Client: The target is a DUF1971 domain-containing protein from Sneathiella: MADPFQNLTKYSETPVFTEKSVPKSLQAAHSTKPGVWGKLCVLTGGLEFVLEAPVPVATFIQSGNHAVIEPTVRHHVQVTQPVTFKVEFYRG

The starting nanobody, numbered sequentially along its chain, is: QVQLVESGGGLVQPGGRLRLSCAASGFTFEPSIMQWYRQSPGTERELVAAIDVHFDTTDYGDSVKGRFTISRDNAKTTVYLEMNSLKPEDTATYYCSAFAGLDQYWGRGTQVTVSS

The two are predicted to dock like this:
């Protein structure tokens, strides 16, 4: 699937966070509620997006790119450098 | 027009309780995070509580953790703050806040006074 958001509707979004404003709860394992897709958009800088899965998988997301948050999938972000990002929320 | 309207403030004795409400409207996209801040004269505005409705998370300021509970009515864009075991130090104007992108919106505030 090239674009999991193509048939989904954006209905909500977080504030734009920085390395100083990102909530601690997003930096520990958490998930979206059933039916809620997230598009974690990095606007400047970069961060690590970590899927908790049976074996954690980390991906570095740079400016202009995004990570996909599938409903109920456990994940967190690691913020070790300057960054701005937001999460857009989608549903079917 | 984005609007945030707080209510439920008042005068209460130490050890008492209050419930604050904040109704939000006018957002193009529903804000994921809604927050309560407070400010006493001569101090900076401080975060009291935040709820992120799309994740399974809430956050609290250290001085209120265990005494205050934030919640949200999923059918409405309305956030609540249940305030228990109130202390004189909780006396402040309480503000509701939410974001649309980079813009932070604030309500007018509601006064909470805890005094014997």
């Amino acid at each position: 699937m090239a674009d999991p958001f193509q048939n989904l509707t954006k209905y909500s979004e977080t504030p734009v966070f920085t390395e100083k404003s990102v909530p601690k709860s997003l930096q520990a394992a958490h998930s979206t509620k059933p039916g809620v897709w997230g598009k974690l958009c990095v606007l400047t800088g970069g961060l690590e997006f970590v899927l908790e899965a049976p074996v954690p998988v980390a991906t570095f997301i740079q400016s202009g790119n995004h990570a996909v948050i599938e409903p109920t999938v456990r994940h967190h972000v690691q913020v070790t450098q300057p960054v701005t990002f937001k999460v857009e929320f989608y549903r079917g | 027009q984005v609007q945030l309207v707080e209510s439920g403030g008042g005068l209460v004795q130490p050890g008492g309780r209050l419930r604050l409400s904040c109704a939000a409207s006018g957002f193009t996209f529903e804000p994921s995070i809604m927050q309560w801040y407070r400010q006493s004269p001569g101090t900076e505005r401080e975060l009291v509580a935040a709820i992120d409705v799309h994740f399974d998370t809430t956050d609290y300021g250290d001085s209120v953790k265990g005494r205050f509970t934030i919640s949200r009515d999923n059918a409405k864009t309305t956030v609540y703050l249940e305030m228990n075991s109130l202390k004189p130090e909780d006396t402040a104007t309480y503000y509701c806040s939410a974001f649309a992108g980079l813009d932070q919106y604030w309500g007018r505030g509601t006064q909470v006074t805890v005094s014997s």

Consultant: Every structure and outcome we discuss is predicted rather than measured.

Client: What does P31I do in the binder's CDR1?

Consultant: It comes out far behind the starting design in the prediction. Pro31 only grazes target Ser12 and Glu13, yet with isoleucine the binder cannot be placed with confidence. Proline restricts the backbone, so its value may lie in shaping the loop.

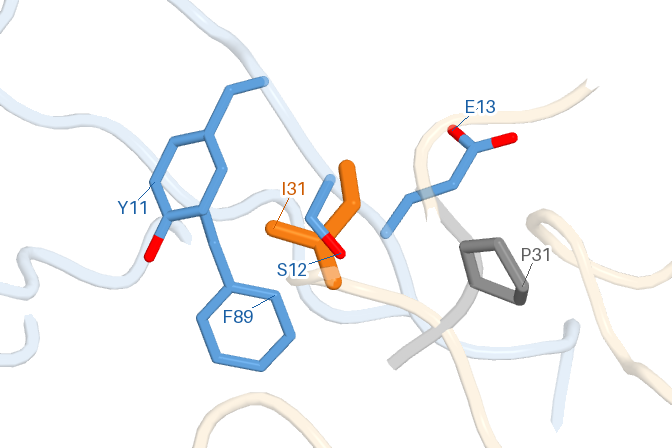
P31I overlaid on the parent's pose near target Tyr11, Ser12 and Glu13, with the old side chain gray, the new one orange and target residues blue. The close-ups each come from a single predicted structure, whose polar contacts are dashed; a bond that most other predictions lack is treated as absent in the text.

Client: And H54T, in CDR2?

Consultant: The calculation strongly disfavors it. His54 hydrogen-bonds to target Tyr11 and Ser12, rests against both and Phe89, and pairs its backbone with that of target Lys33. The mutant has no reliable pose, perhaps because threonine is too short to replace the ring.

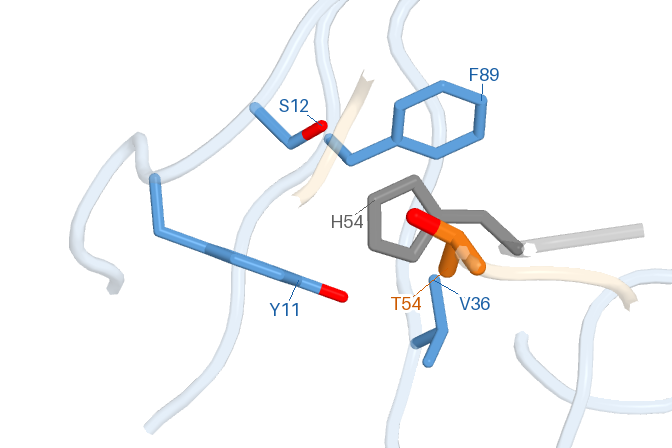
H54T overlaid on the parent's pose beside target Tyr11, Ser12, Val36 and Phe89.

Client: How does F99Y fare in CDR3?

Consultant: It comes out ahead in the prediction and becomes the parent, the design that later mutants build on. Either ring lies against target Pro15, so the local contact does not explain the gain. Elsewhere, binder Glu30 gains packing against target Tyr11 and a salt bridge to Arg91, while binder Thr57 gains a hydrogen bond to target Ser25.

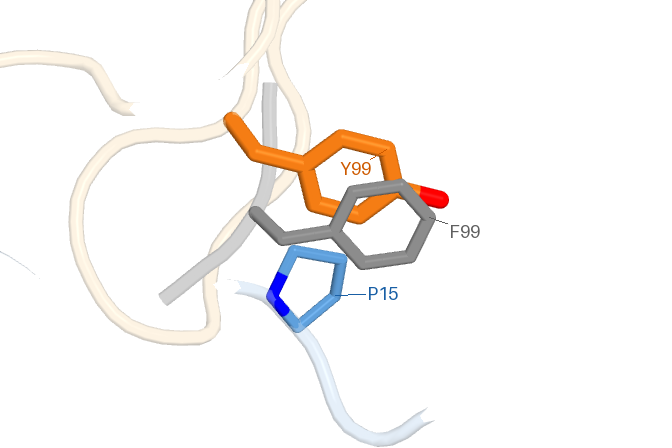
F99Y beside target Pro15.

Client: What about T57S in CDR2?

Consultant: This mutant is expected to be a weaker binder, so Thr57 stays. Serine keeps the hydrogen bond to target Ser25 but, lacking threonine's methyl group, loses the packing against Ser25 and His30. Contacts also shift in CDR1, where Glu30 loses its salt bridge, so the cause may not be local.

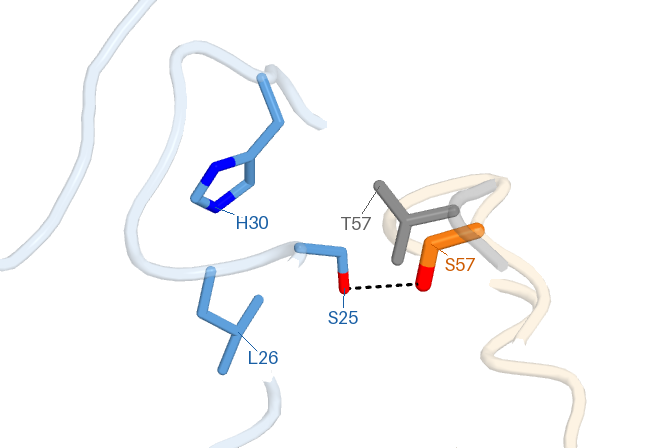
T57S near target Ser25, Leu26 and His30.

Client: What happens with I33L in CDR1?

Consultant: It comes out about level with the parent, which keeps Ile33. Both isomers lie against target Pro15 and Phe17, suggesting that this nonpolar patch accepts either shape. Binder Glu30 loses its salt bridge here too, so that loss need not carry a penalty.

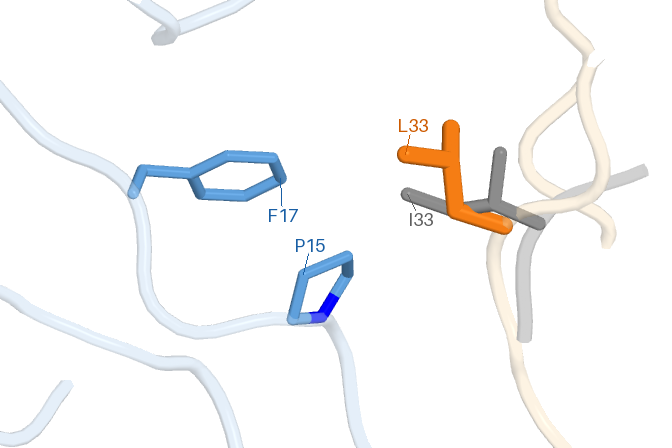
I33L beside target Pro15 and Phe17.

Client: And F55I, in CDR2?

Consultant: The calculation disfavors it, and Phe55 stays. The phenyl ring sits among target Leu26, His30, Thr32, Ile69, Val87 and Phe89, whereas isoleucine keeps only His30. A shorter side chain that branches near the backbone probably cannot reach into this largely hydrophobic pocket.

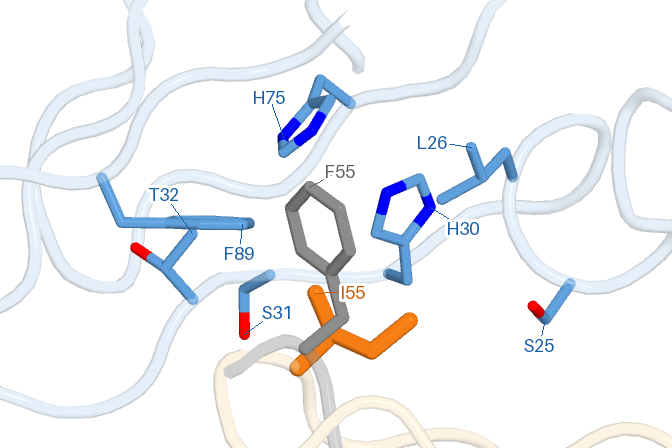
F55I with target Leu26, His30, Thr32, His75 and Phe89.

Client: How about V53I/Y99F/G101L/L102I, across CDR2 and CDR3?

Consultant: The set falls behind the parent in the prediction and is dropped. Ile53 keeps valine's backbone hydrogen bond to target Lys33, and Phe99 still meets target Pro15. Binder positions 101 and 102, which skimmed target Glu13, Thr14 and Pro15, now skim only Glu13. Undoing F99Y is a plausible cause, though the mutations are not separated here.

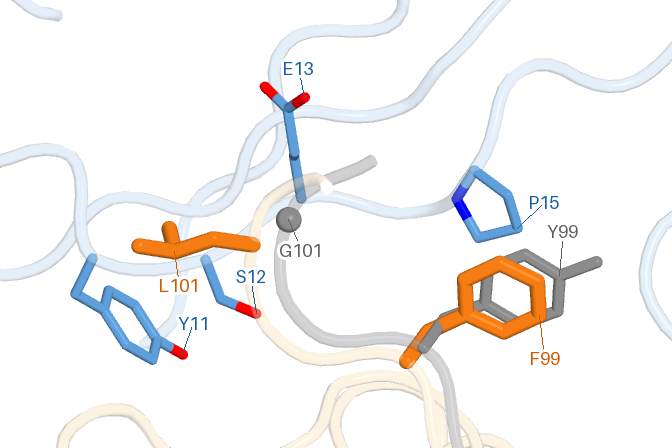
Y99F and G101L near target Tyr11, Ser12, Glu13 and Pro15.

Client: What does V53Q/F55V/D56P/T58V do, all within CDR2?

Consultant: It is expected to be a much weaker binder. Gln53 keeps the backbone bond to target Lys33, but Val55 gives up the pocket and only brushes target His30. Pro56 loses aspartate's packing against target Lys33, and Val58 loses threonine's faint touch on target Ser25. The emptied pocket fits the F55I result, although proline may also strain the loop.

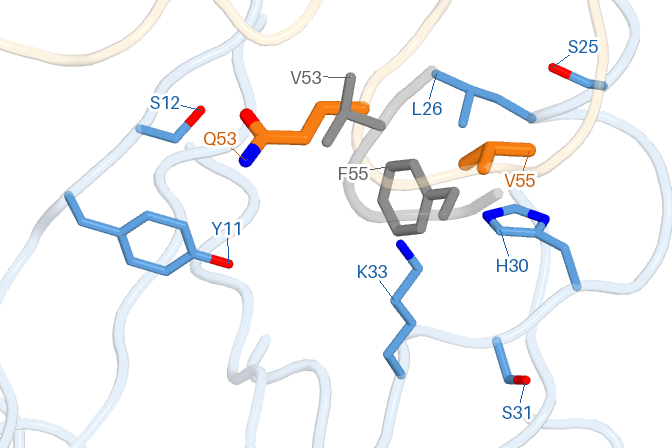
F55V and V53Q with target Leu26, His30, Ser31 and Lys33.

Client: And F29G/D52F/D56N/G101L, spread over the three loops?

Consultant: This combination is favored by the calculation and becomes the parent. Asp52 only grazed target Thr14 and Phe89, while Phe52 settles against target Pro23, a suitable nonpolar partner for a ring. Asn56 trades packing on target Lys33 for hydrogen bonds to Ser31, including a backbone pairing. Gly29 loses phenylalanine's light touch on target Tyr11, and Leu101 merely skims target Glu13. Binder Thr57 also loses its hydrogen bond to target Ser25. The new contacts point toward positions 52 and 56, but no single mutation can take the credit.

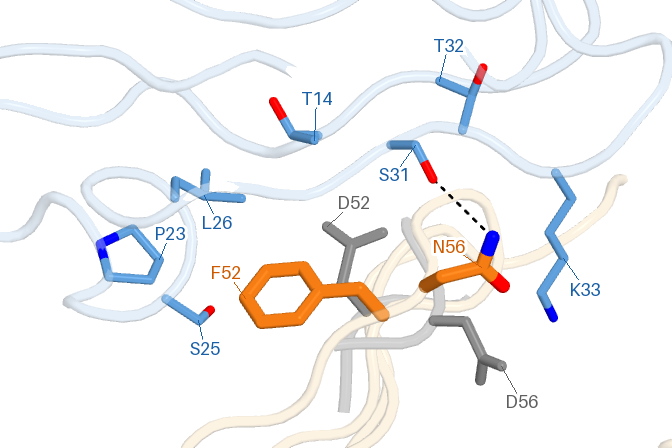
D56N and D52F near target Thr14, Pro23, Ser31 and Lys33.

Client: What comes of F55Q/N56Y/Y99R/L101M?

Consultant: The prediction puts it far behind the new parent, with no dependable pose. It replaces the binder residues that fill the pocket, bond to target Ser31, cover Pro15 and brush Glu13. Putting polar glutamine in the hydrophobic pocket could be costly, but any of these mutations may contribute.

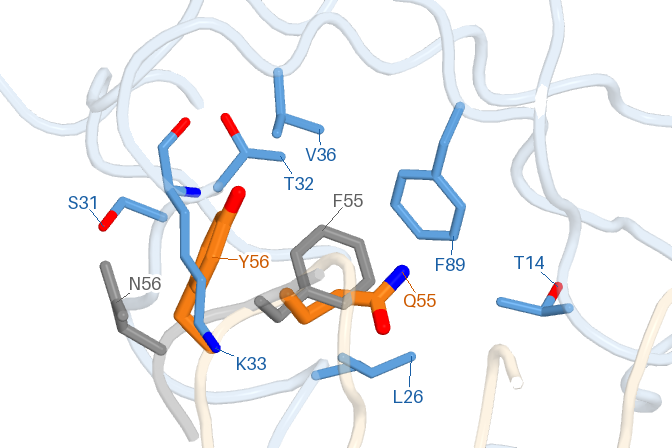
F55Q and N56Y overlaid on the parent's pose near target Leu26, Ser31, Thr32 and Phe89.

Client: How does H54K compare?

Consultant: It is heavily disfavored by the calculation. Lysine keeps the backbone pairing with target Lys33 and still lies against Tyr11 and Phe89, but the hydrogen bonds to target Tyr11 and Ser12 disappear. Binder Glu30 also loses contacts with target Tyr11, Ser12 and Arg91. Together with H54T, this suggests that the site needs histidine's combination of a flat ring and well-placed polar atoms.

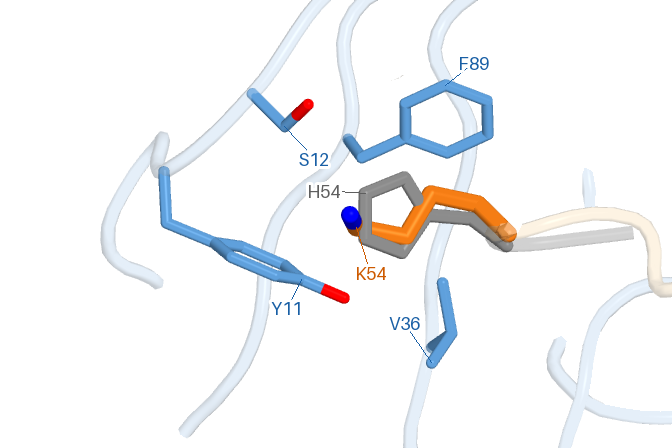
H54K beside target Tyr11, Ser12, Val36 and Phe89.

Client: What about V53I alone?

Consultant: The prediction is essentially unchanged, and Val53 stays. Both residues hydrogen-bond to target Lys33 through their backbone, which is probably why a slightly larger side chain matters little.

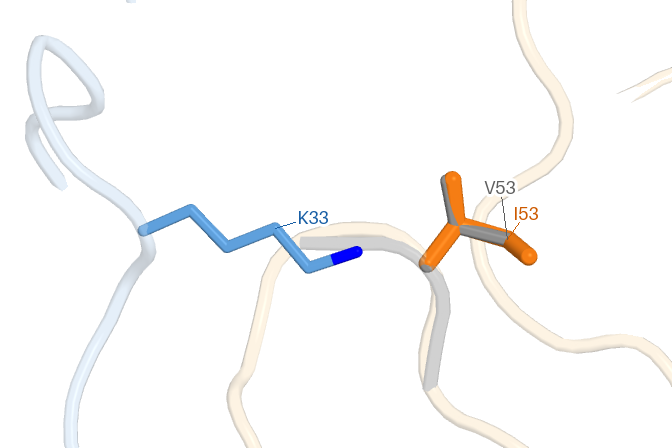
V53I beside target Lys33.

Client: And F55M?

Consultant: It roughly ties with the parent in the calculation, so Phe55 is kept. Methionine loses packing against target His30 and Thr32 but still reaches Leu26, Val87 and Phe89. Isoleucine and valine miss those residues, so hydrophobic reach seems to matter more than aromaticity.

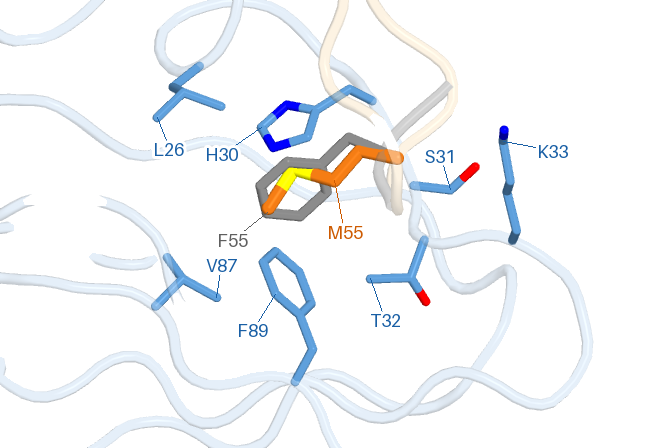
F55M with target Leu26, His30, Thr32, Val87 and Phe89.

Client: What does Y99L do?

Consultant: A weaker binder is expected. Leucine still meets target Pro15, and binder Leu101 gains packing against target Glu13, but binder Glu30 loses its packing on target Tyr11 and its bridge to Arg91. A flat aromatic face may suit the proline ring better than a branched chain does.

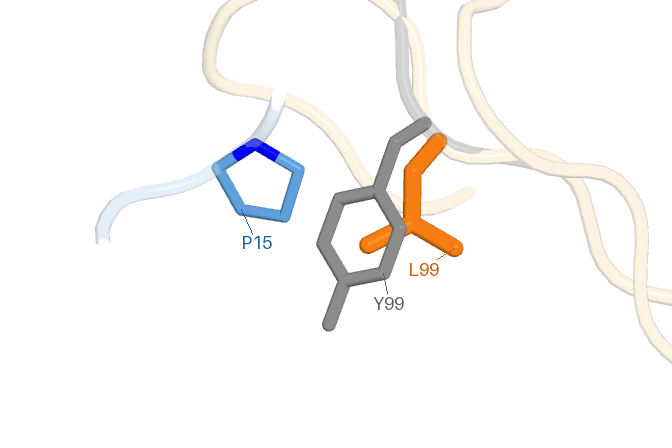
Y99L beside target Pro15.

Client: How does S32Y/I33M/T57G/D59Y fare, in CDR1 and CDR2?

Consultant: It comes out far behind, and the prediction finds no trustworthy placement. In the parent, Ser32 bonds to the backbone of target Glu13 and lies against Thr14, while Ile33 covers target Pro15 and Phe17. Binder Thr57 rests on target Ser25 and His30, and binder Asp59 hydrogen-bonds to that serine. Tyrosine may be too bulky at 32 or 59, but the effects cannot be separated.

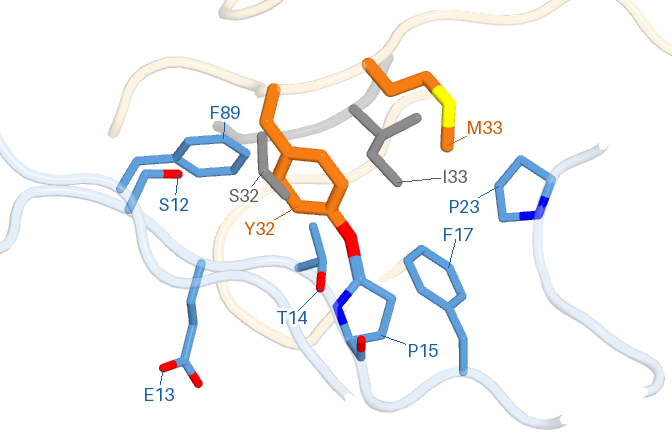
S32Y and I33M overlaid on the parent's pose near target Glu13, Thr14, Pro15 and Phe17.

Client: And Y99M?

Consultant: The calculation disfavors it, so Tyr99 stays. Methionine touches target Pro15 as tyrosine does, and the contacts do not explain the difference. With phenylalanine and leucine also trailing tyrosine, both the ring and its hydroxyl may matter.

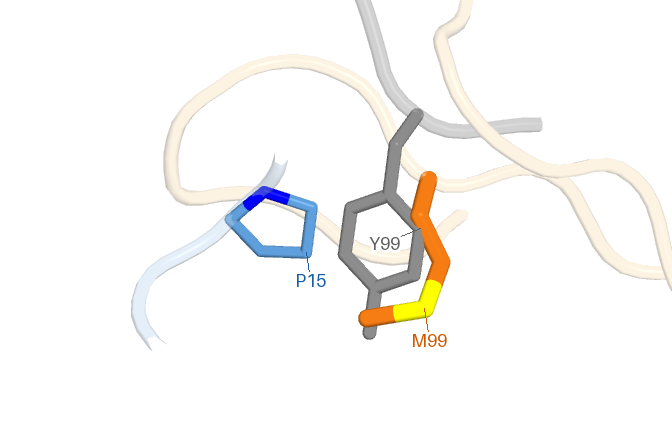
Y99M beside target Pro15.

Client: What happens with S32R?

Consultant: This mutant is expected to bind much more weakly. Serine fits against target Thr14 while bonding to the Glu13 backbone, whereas arginine leaves the binder without a convincing pose. There is probably too little room for a long side chain so near the target's main chain, which would also fit the mutant containing S32Y.

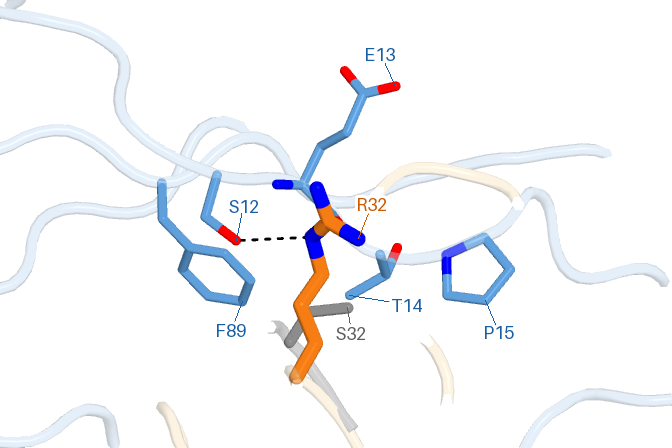
S32R overlaid on the parent's pose near target Ser12, Glu13, Thr14 and Phe89.

Client: How about T57A?

Consultant: It comes out ahead in the prediction and becomes the parent. Threonine packed against target Ser25 and His30, which alanine hardly reaches, but binder Phe52 gains contact with target Phe17. Trimming the side chain may let the loop settle differently. Small size alone is not the explanation, since serine was disfavored, although serine is polar and was tried before Phe52 was present.

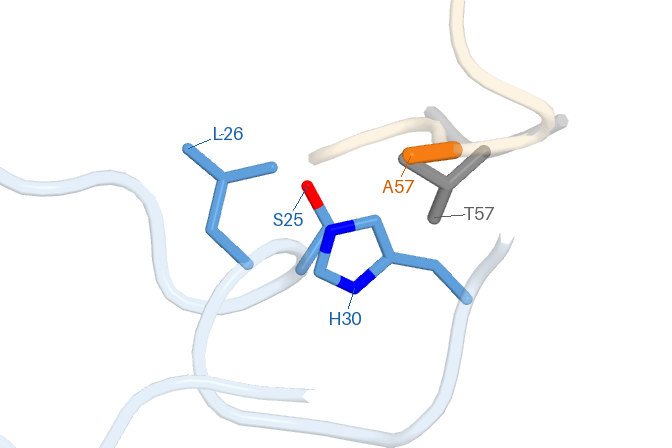
T57A near target Ser25, Leu26 and His30.

Client: And N56D?

Consultant: The calculation shows no clear preference, so Asn56 stays. Aspartate keeps the backbone pairing with target Ser31, hydrogen-bonds to that residue's backbone, and adds packing against target His30 and a salt bridge to Arg74. The cost of taking a charged group out of water may offset those additions.

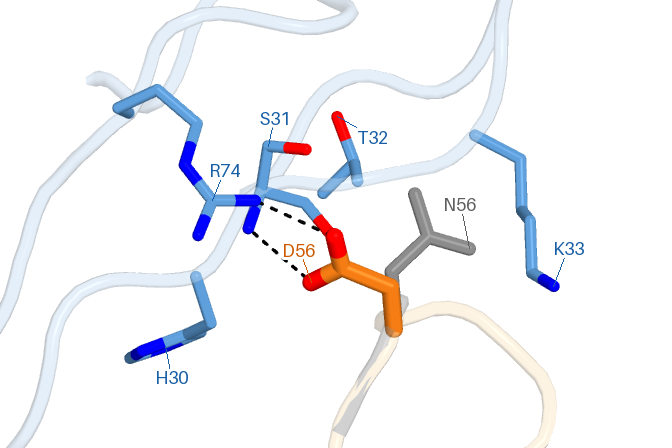
N56D with target His30, Ser31 and Arg74.

Client: Which design is best overall?

Consultant: The one carrying F29G/D52F/D56N/T57A/F99Y/G101L, which comes out far ahead of the start and has a confidently predicted interface: QVQLVESGGGLVQPGGRLRLSCAASGFTGEPSIMQWYRQSPGTERELVAAIFVHFNATDYGDSVKGRFTISRDNAKTTVYLEMNSLKPEDTATYYCSAYALLDQYWGRGTQVTVSS

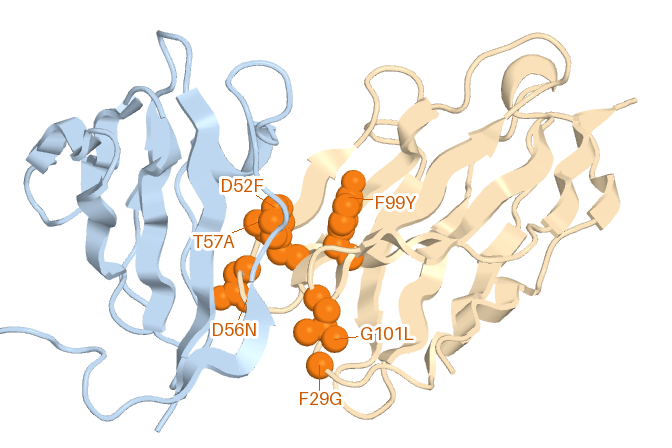
The whole final complex, with the target pale blue, the binder pale orange and side chains that differ from the start as orange spheres.

Client: So what does this target want from a binder?

Consultant: The predictions favor an interface centered on CDR2. They prefer histidine at 54, bonding to target Tyr11 and Ser12, and a long hydrophobic side chain at 55, phenylalanine or methionine, reaching target Leu26, Val87 and Phe89. Alanine is favored at 57 alongside Phe52, which covers target Phe17, Pro23 and Leu26 but was never tested alone. Position 56 accepts asparagine or aspartate against target Ser31.

In the other loops, they favor Pro31, a small serine at 32 against the target backbone, isoleucine or leucine at 33, and tyrosine at 99 over target Pro15. The final model also has polar links from binder Glu30 to target Arg91, binder Asp59 to target Lys24 and Ser25, and framework Asp62 to target Lys24, though no mutant isolates their worth.

The calculations argue against replacing Pro31 or His54, adding bulk at 32, placing short branched residues at 55, or using aliphatic ones at 99. An extra contact, even a salt bridge, does not by itself mean stronger predicted binding.